# Editing a nanobody against CutA

The target is the bacterial divalent-cation tolerance protein CutA: MAKGHGEILILTTIAHTETATDFIKGLVEKRLAACVTRLPGAHSLYHWESNELTDDPELVLLIKSHHSRLAEIEKYFEDEHPYTVPELLVFDIDHIGDAYRGWLMKEIGL

The starting nanobody, numbered sequentially rather than by an antibody scheme: DVQLVESGGGLVQPGGSLRLSCAASESIELVGKVAWYRQGPGEQRELVAVILSWGSTDYADSVKGRFTISRDNAKNMVYLLMSNLRPEDTAVYYCNRRWSGPWGQGTQVTVSS

Co-folded model of the target and the binder:
Amino acid sequence: MAKGHGEILILTTIAHTETATDFIKGLVEKRLAACVTRLPGAHSLYHWESNELTDDPELVLLIKSHHSRLAEIEKYFEDEHPYTVPELLVFDIDHIGDAYRGWLMKEIGL
Amino acid sequence: DVQLVESGGGLVQPGGSLRLSCAASESIELVGKVAWYRQGPGEQRELVAVILSWGSTDYADSVKGRFTISRDNAKNMVYLLMSNLRPEDTAVYYCNRRWSGPWGQGTQVTVSS
């Protein structure tokens, strides 16, 4: 695994509204992410407010970036993610294709 | 983080309208998302509406079609226009950028015949 160059995949969820479009656009425009893939058709089941079981339709967002942008991405979530308690899960990329890595690093200015 | 100041609350009859205002407590440009929350008697604070820096919006199901969140960048203000108000809209309303705070004192909206 000595690819250890800090490429990351971030998972979050977001309501399928105009806020998702703006949130995604900002990530790419600010060069915080090279790419954001949106996956429709998801439903999240959870307890909200301890009162009831909630079943919400959502987009799953896959954000491709690098650890060097993570602090800025965390601030971006605080500033722009429409949820009160946004999901921000960071996964290290163990292996990445050479051409895709080159493109990813270029797009985030690294 | 910056504390926001809410205003514009009051007593209104069912079916009435009210516009709430949200401003920074300092001479700081109000950038990024802003959300309105409300807390009714004996209830937890809940999200009502959110507006992003680019202008897109989202609303709680209970207020869709009746409430409109907007921003005026020239005045550095965010507004919540509440129409067709009902007794269940009675709450203290807060605007904020982040759940963790800081929270203002809020503005009371009371809908009563």

All structures and binding effects here are computed predictions, not measurements.

## 1. G32Y, L52F, W54S, D58Y

In the binder, Gly32 grazes target Asp79 and Glu80, Leu52 meets target Thr19 and Pro82, Trp54 covers target Asp22, Gly26, Tyr76 and Glu80, and Asp58 touches target Thr17. Does this variant outperform the start?

Result: No, it is predicted to underperform. No reliable pose emerges; three new aromatic rings may crowd the interface.

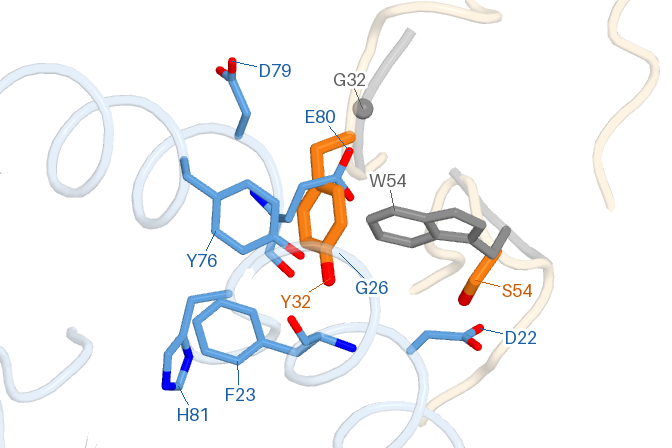
G32Y and W54S overlaid on the earlier pose near target Asp22 and Glu80, with old side chains gray, new ones orange and target residues blue. Here and below, any dashes link polar atoms that lie close in one sampled model; the text follows the consensus of the predictions, so the two can differ.

## 2. L52Y, S53D, G55L, R97V

Beside binder Leu52, Ser53 hydrogen-bonds to target Glu80 and Gly55 brushes target Asp22. CDR3's Arg97 forms a salt bridge with target Asp79. Should these edits enhance or reduce affinity?

Result: They are expected to reduce it. The pose is uncertain, but adding an acid and removing a positive charge probably suits this acidic surface poorly.

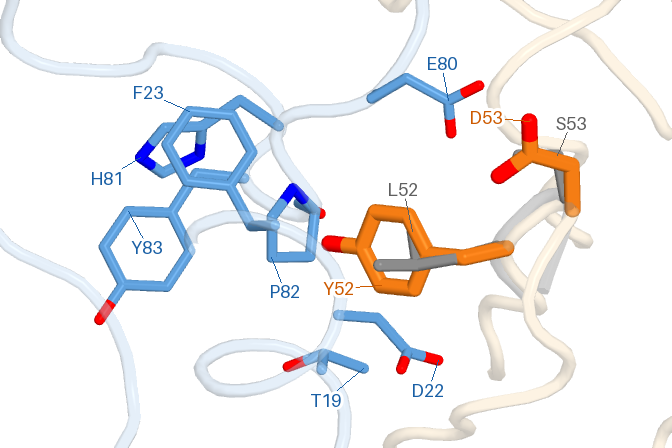
L52Y and S53D overlaid on the earlier pose near target Thr19 and Glu80.

## 3. W54H

CDR2's Trp54 spans target residues from Asp22 to Glu80. Is histidine's smaller, more polar ring a good or bad idea?

Result: A bad idea; predicted binding drops. With no dependable pose, the contacts cannot say why.

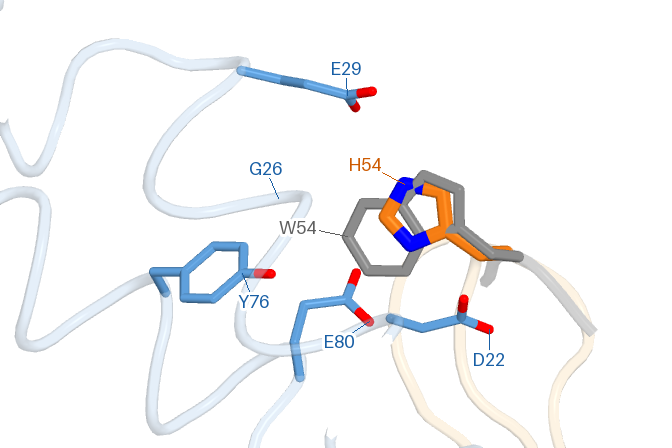
W54H near target Asp22, Tyr76 and Glu80.

## 4. R98Y

CDR3's Arg98 forms salt bridges with target Glu78 and Asp79, close to the target's like-charged Lys75. Does tyrosine damage the interface?

Result: Yes, modelled binding suffers. Its placement is unresolved, though a bulky ring may fit badly among these charged side chains.

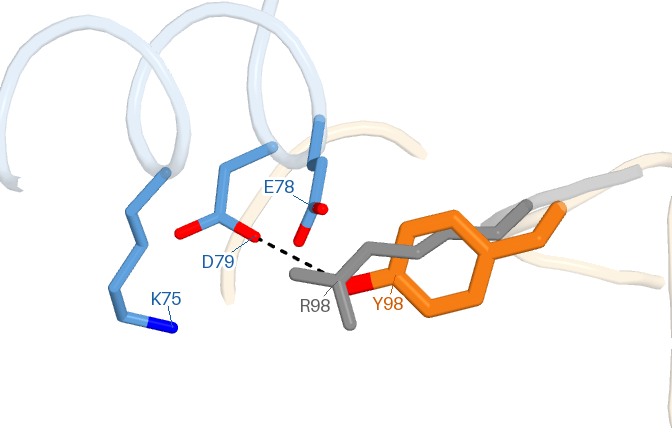
R98Y near target Lys75, Glu78 and Asp79.

## 5. K33V, W54N, G55K, D58Y

CDR1's Lys33 hydrogen-bonds to the target backbone at Asp79, His81 and Tyr83. Binder Trp54 and Gly55 lie by target Asp22, and binder Asp58 by target Thr17. Does this variant beat the current lead?

Result: No, it is predicted to bind worse and has no convincing pose. Valine cannot make lysine's side-chain hydrogen bonds, one possible cause among four edits.

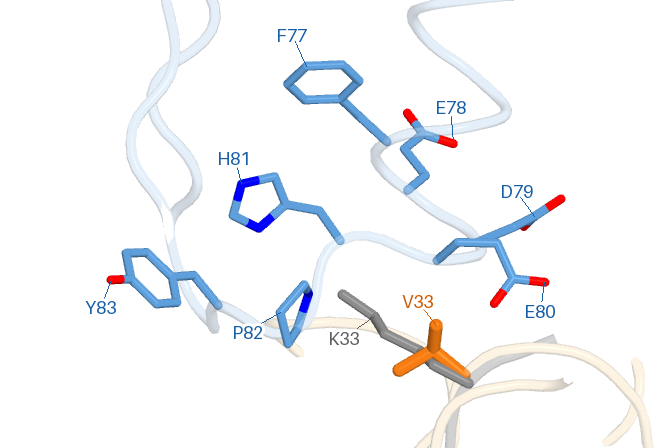
K33V overlaid on the earlier pose near target Asp79, His81 and Tyr83.

## 6. R98F

This edit replaces binder Arg98, partner of target Glu78 and Asp79, with a nonpolar ring. Is it affinity-enhancing or affinity-reducing?

Result: It is expected to be reducing. The new contacts are uncertain, but two aromatic replacements now suggest that this charged patch disfavors rings.

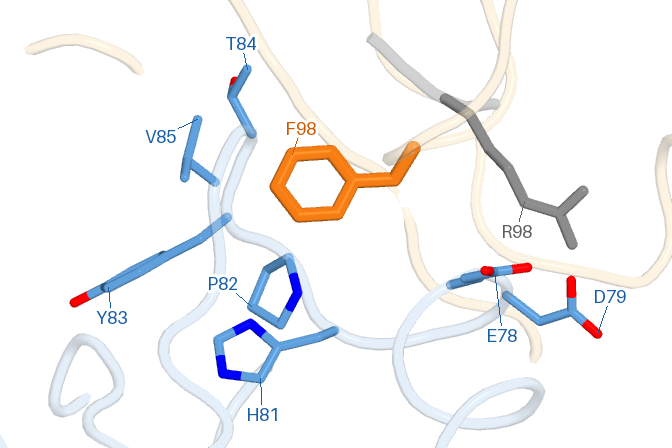
R98F overlaid on the earlier pose near target Glu78 and Asp79.

## 7. I28G

CDR1's Ile28 makes no lasting contact with CutA. Is removing its side chain good or bad for binding?

Result: Good; predicted affinity rises, and I28G is carried forward. Gly28 makes no lasting contact either, so contacts do not explain the gain. Glycine's flexibility might help the loop settle.

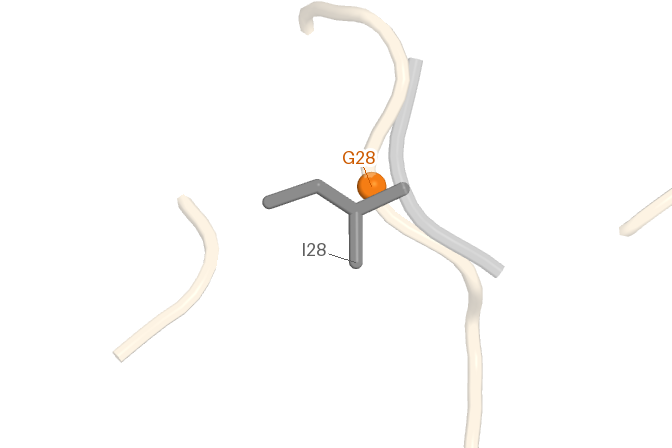
I28G, with no target residue close enough to draw.

## 8. W54A

Binder Trp54 lies against target Asp22, Gly26, Tyr76 and Glu80. Does trimming it to a methyl group harm the interface?

Result: No, modelled binding benefits, and W54A joins the current lead. Ala54 keeps only the contact with target Asp22. Since histidine fares worse than tryptophan, smaller is not automatically better; perhaps alanine spares the site from accommodating any ring.

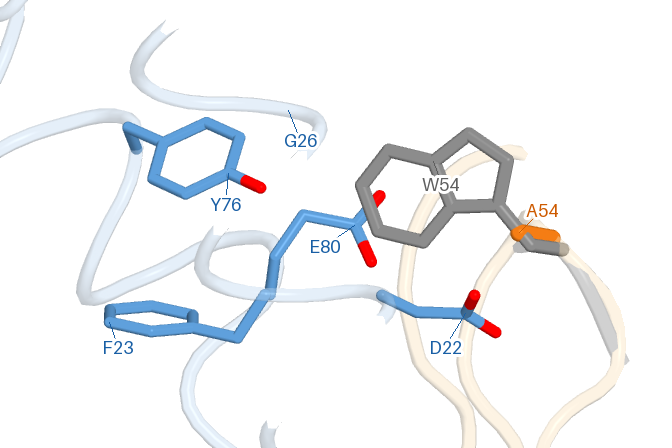
W54A near target Asp22, Gly26, Tyr76 and Glu80.

## 9. S56R

CDR2's Ser56 nestles against the target helix at Glu18, Thr19 and Asp22, hydrogen-bonding to the last through both backbone and side chain. Does arginine outperform it?

Result: No, it is predicted to do far worse, with no credible pose. Despite the nearby acids, a long cation probably cannot reproduce serine's close fit.

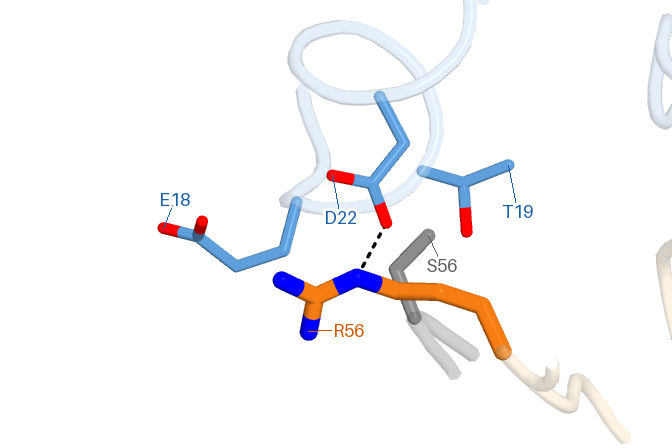
S56R near target Glu18, Thr19 and Asp22.

## 10. W99V

CDR3's Trp99 rests on target Thr84. Should valine raise or lower affinity?

Result: It is expected to do neither, and the current lead stays. Val99 still touches target Thr84, while binder Arg98 loses its packing against target Glu78. A small hydrophobic group appears sufficient here.

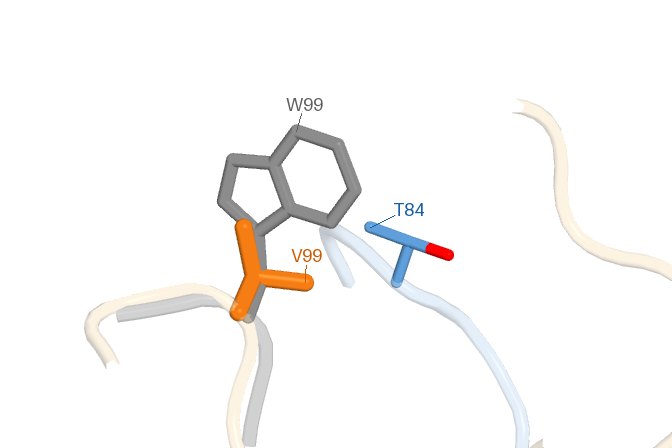
W99V beside target Thr84.

## 11. K33R

Binder Lys33 lies along target Asp79, Glu80 and His81 and bonds to the backbone of target His81 and Tyr83. Is arginine, with the same charge, a good or bad idea?

Result: A bad idea; computed binding falls. Arg33 keeps the hydrogen bonds to target Asp79 and His81, but trades target Tyr83 for Pro82 and now packs against target Glu80 and Pro82. Lysine's compact tip seems to match this loop better.

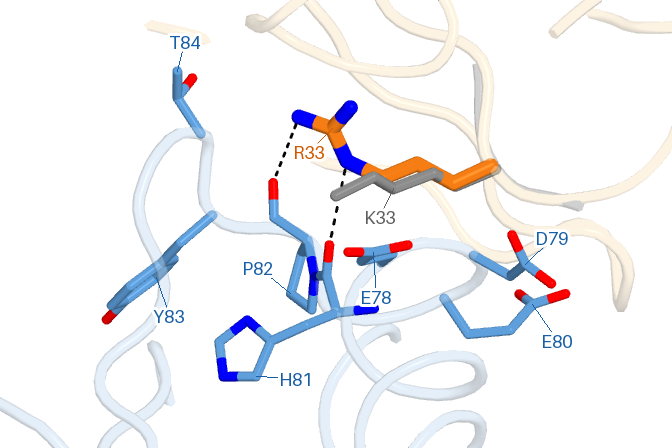
K33R near target His81, Pro82 and Tyr83.

## 12. S56N

Binder Ser56 offers its hydroxyl to target Asp22. Does asparagine, also polar but larger, damage the interface?

Result: Yes, predicted binding suffers greatly. No firm pose is found, and polarity alone seems insufficient this close to the helix.

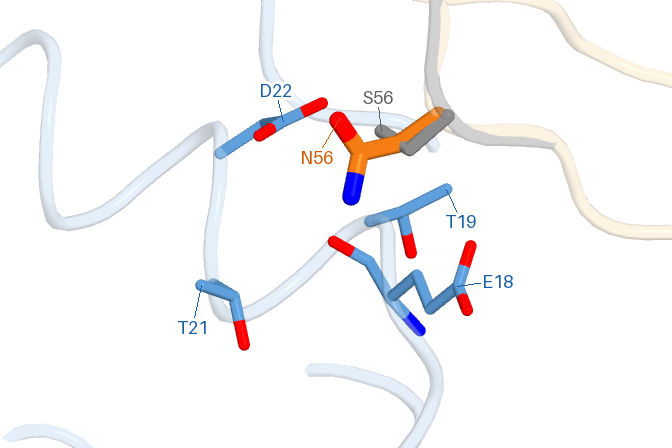
S56N overlaid on the earlier pose near target Glu18 and Asp22.

## 13. L52F

CDR2's Leu52 touches both Thr19 in a target helix and Pro82 in a target loop. Does phenylalanine outperform it?

Result: No, the variant is predicted to fall far behind and cannot be placed reliably. A rigid ring may be too large for that gap.

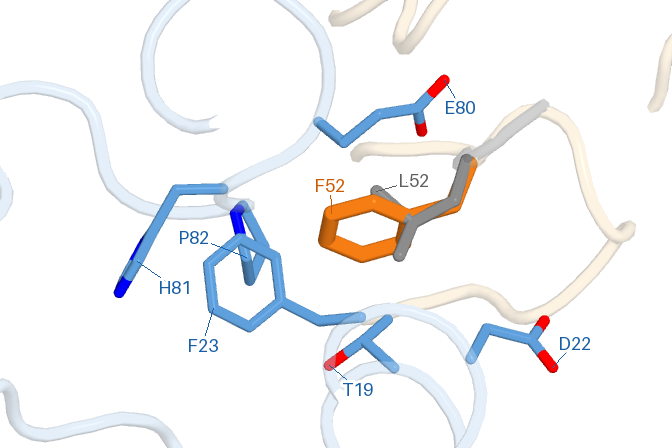
L52F overlaid on the earlier pose near target Thr19 and Pro82.

## 14. L52F, S53G, S56I, T57D

These edits replace binder Leu52, the serines bonding to target Glu80 and Asp22, and binder Thr57, which skims target Thr17 and Thr19. Should affinity increase or decrease?

Result: It is expected to decrease sharply. The pose is unresolved. L52F alone causes a large predicted drop, and losing both serine hydroxyls may also matter.

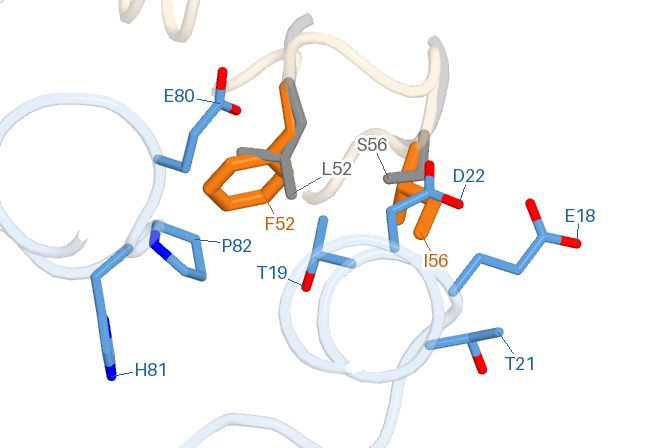
L52F and S56I overlaid on the earlier pose near target Thr19, Asp22 and Pro82.

## 15. L30I, R98N, W99V, G101S

Binder Leu30 and Gly101 have no persistent target contacts. Binder Arg98 pairs with target Glu78 and Asp79, and binder Trp99 meets target Thr84. Is changing all four a good or bad idea?

Result: A good idea; predicted affinity rises, and all four are carried forward. Asn98 only grazes target Glu78, and Val99 keeps target Thr84. Relief of repulsion from target Lys75 is a doubtful explanation, since binder Arg97 now sits near it instead. No single edit earns the credit, but Arg98's salt bridges appear dispensable in this combination.

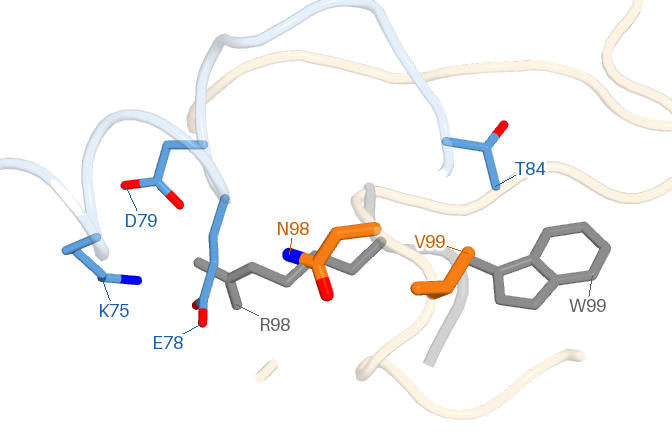
R98N and W99V near target Lys75, Glu78, Asp79 and Thr84.

## 16. S56K

Binder Ser56 sits against the target's acidic Glu18 and Asp22. Does a positively charged lysine hurt the interface?

Result: Yes, modelled binding suffers badly, leaving no trustworthy pose. As with arginine and asparagine, added bulk probably disrupts the close hydrogen bonding.

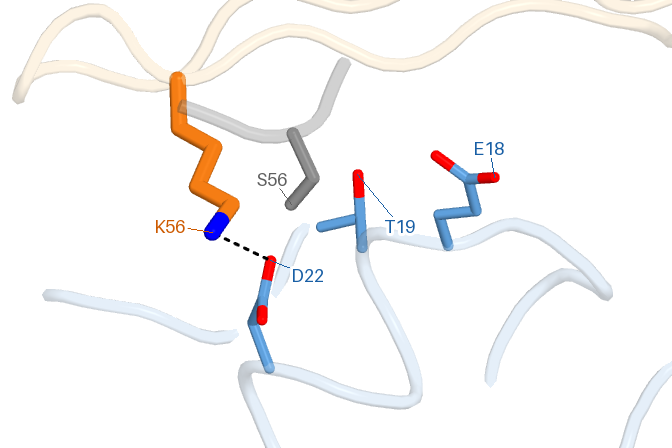
S56K near target Glu18, Thr19 and Asp22.

## 17. G32R, K33A, L52V, T57P

Binder Gly32 and Lys33 face target Asp79 and Glu80, while binder Leu52 and, faintly, Thr57 touch target Thr19. Does this variant outperform the current lead?

Result: No, it is predicted to do much worse. Its contacts are uncertain; losing lysine's hydrogen bonds or constraining the backbone with proline could contribute.

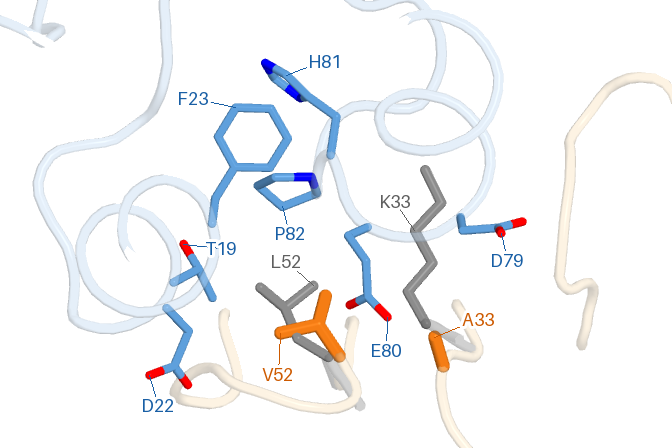
K33A and L52V overlaid on the earlier pose near target Thr19, His81 and Pro82.

## 18. K33R, A54S, S56D, T57K

Binder Lys33 holds the target backbone around His81, binder Ala54 and Ser56 meet target Asp22, and binder Thr57 skims target Thr17. Should these edits enhance or reduce affinity?

Result: They are expected to reduce it greatly. No clear pose emerges. K33R is unfavorable alone, and binder Asp56 may repel target Asp22.

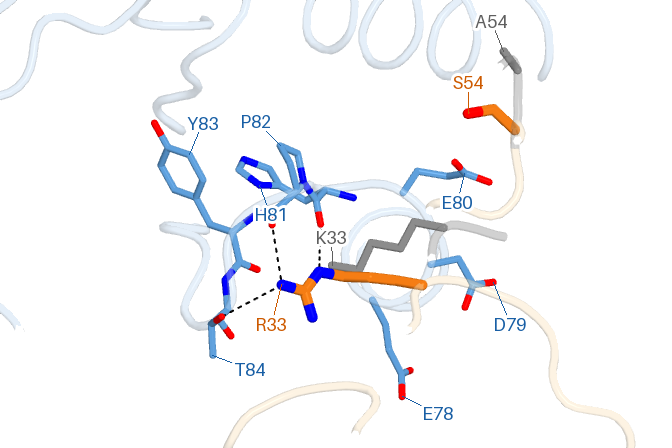
K33R and A54S, with target Glu80, His81 and Tyr83 drawn.

## What CutA wants from a binder

The best design is variant 15, carrying I28G, L30I, W54A, R98N, W99V and G101S: DVQLVESGGGLVQPGGSLRLSCAASESGEIVGKVAWYRQGPGEQRELVAVILSAGSTDYADSVKGRFTISRDNAKNMVYLLMSNLRPEDTAVYYCNRNVSSPWGQGTQVTVSS

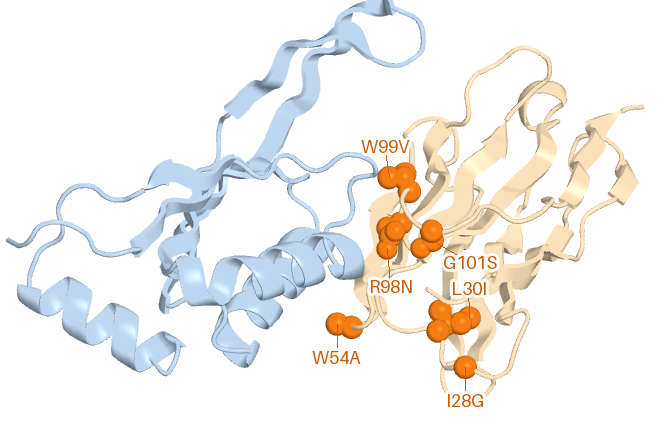
The final complex, target pale blue and binder pale orange, with side chains that differ from the start as orange spheres.

This design is predicted to bind far better than the start, with moderate confidence in its modelled interface.

The predictions favor keeping a closely fitted core in the binder: lysine at 33 for the backbone of target His81 and Tyr83, leucine at 52 between target Thr19 and Pro82, and serine at 56 against target Asp22. Binder Ser53, Arg97 and Tyr37 add polar links to target Glu80, Asp79 and Thr84 respectively, though none is tested alone.

Around that core, they favor alanine at binder position 54 and glycine at 28, accept valine at 99, and allow asparagine at 98 alongside its companion edits. They disfavor larger residues at 56, aromatic rings at 52 or 98, histidine at 54 and arginine at 33. On this acidic surface, fit appears to matter more than added positive charge.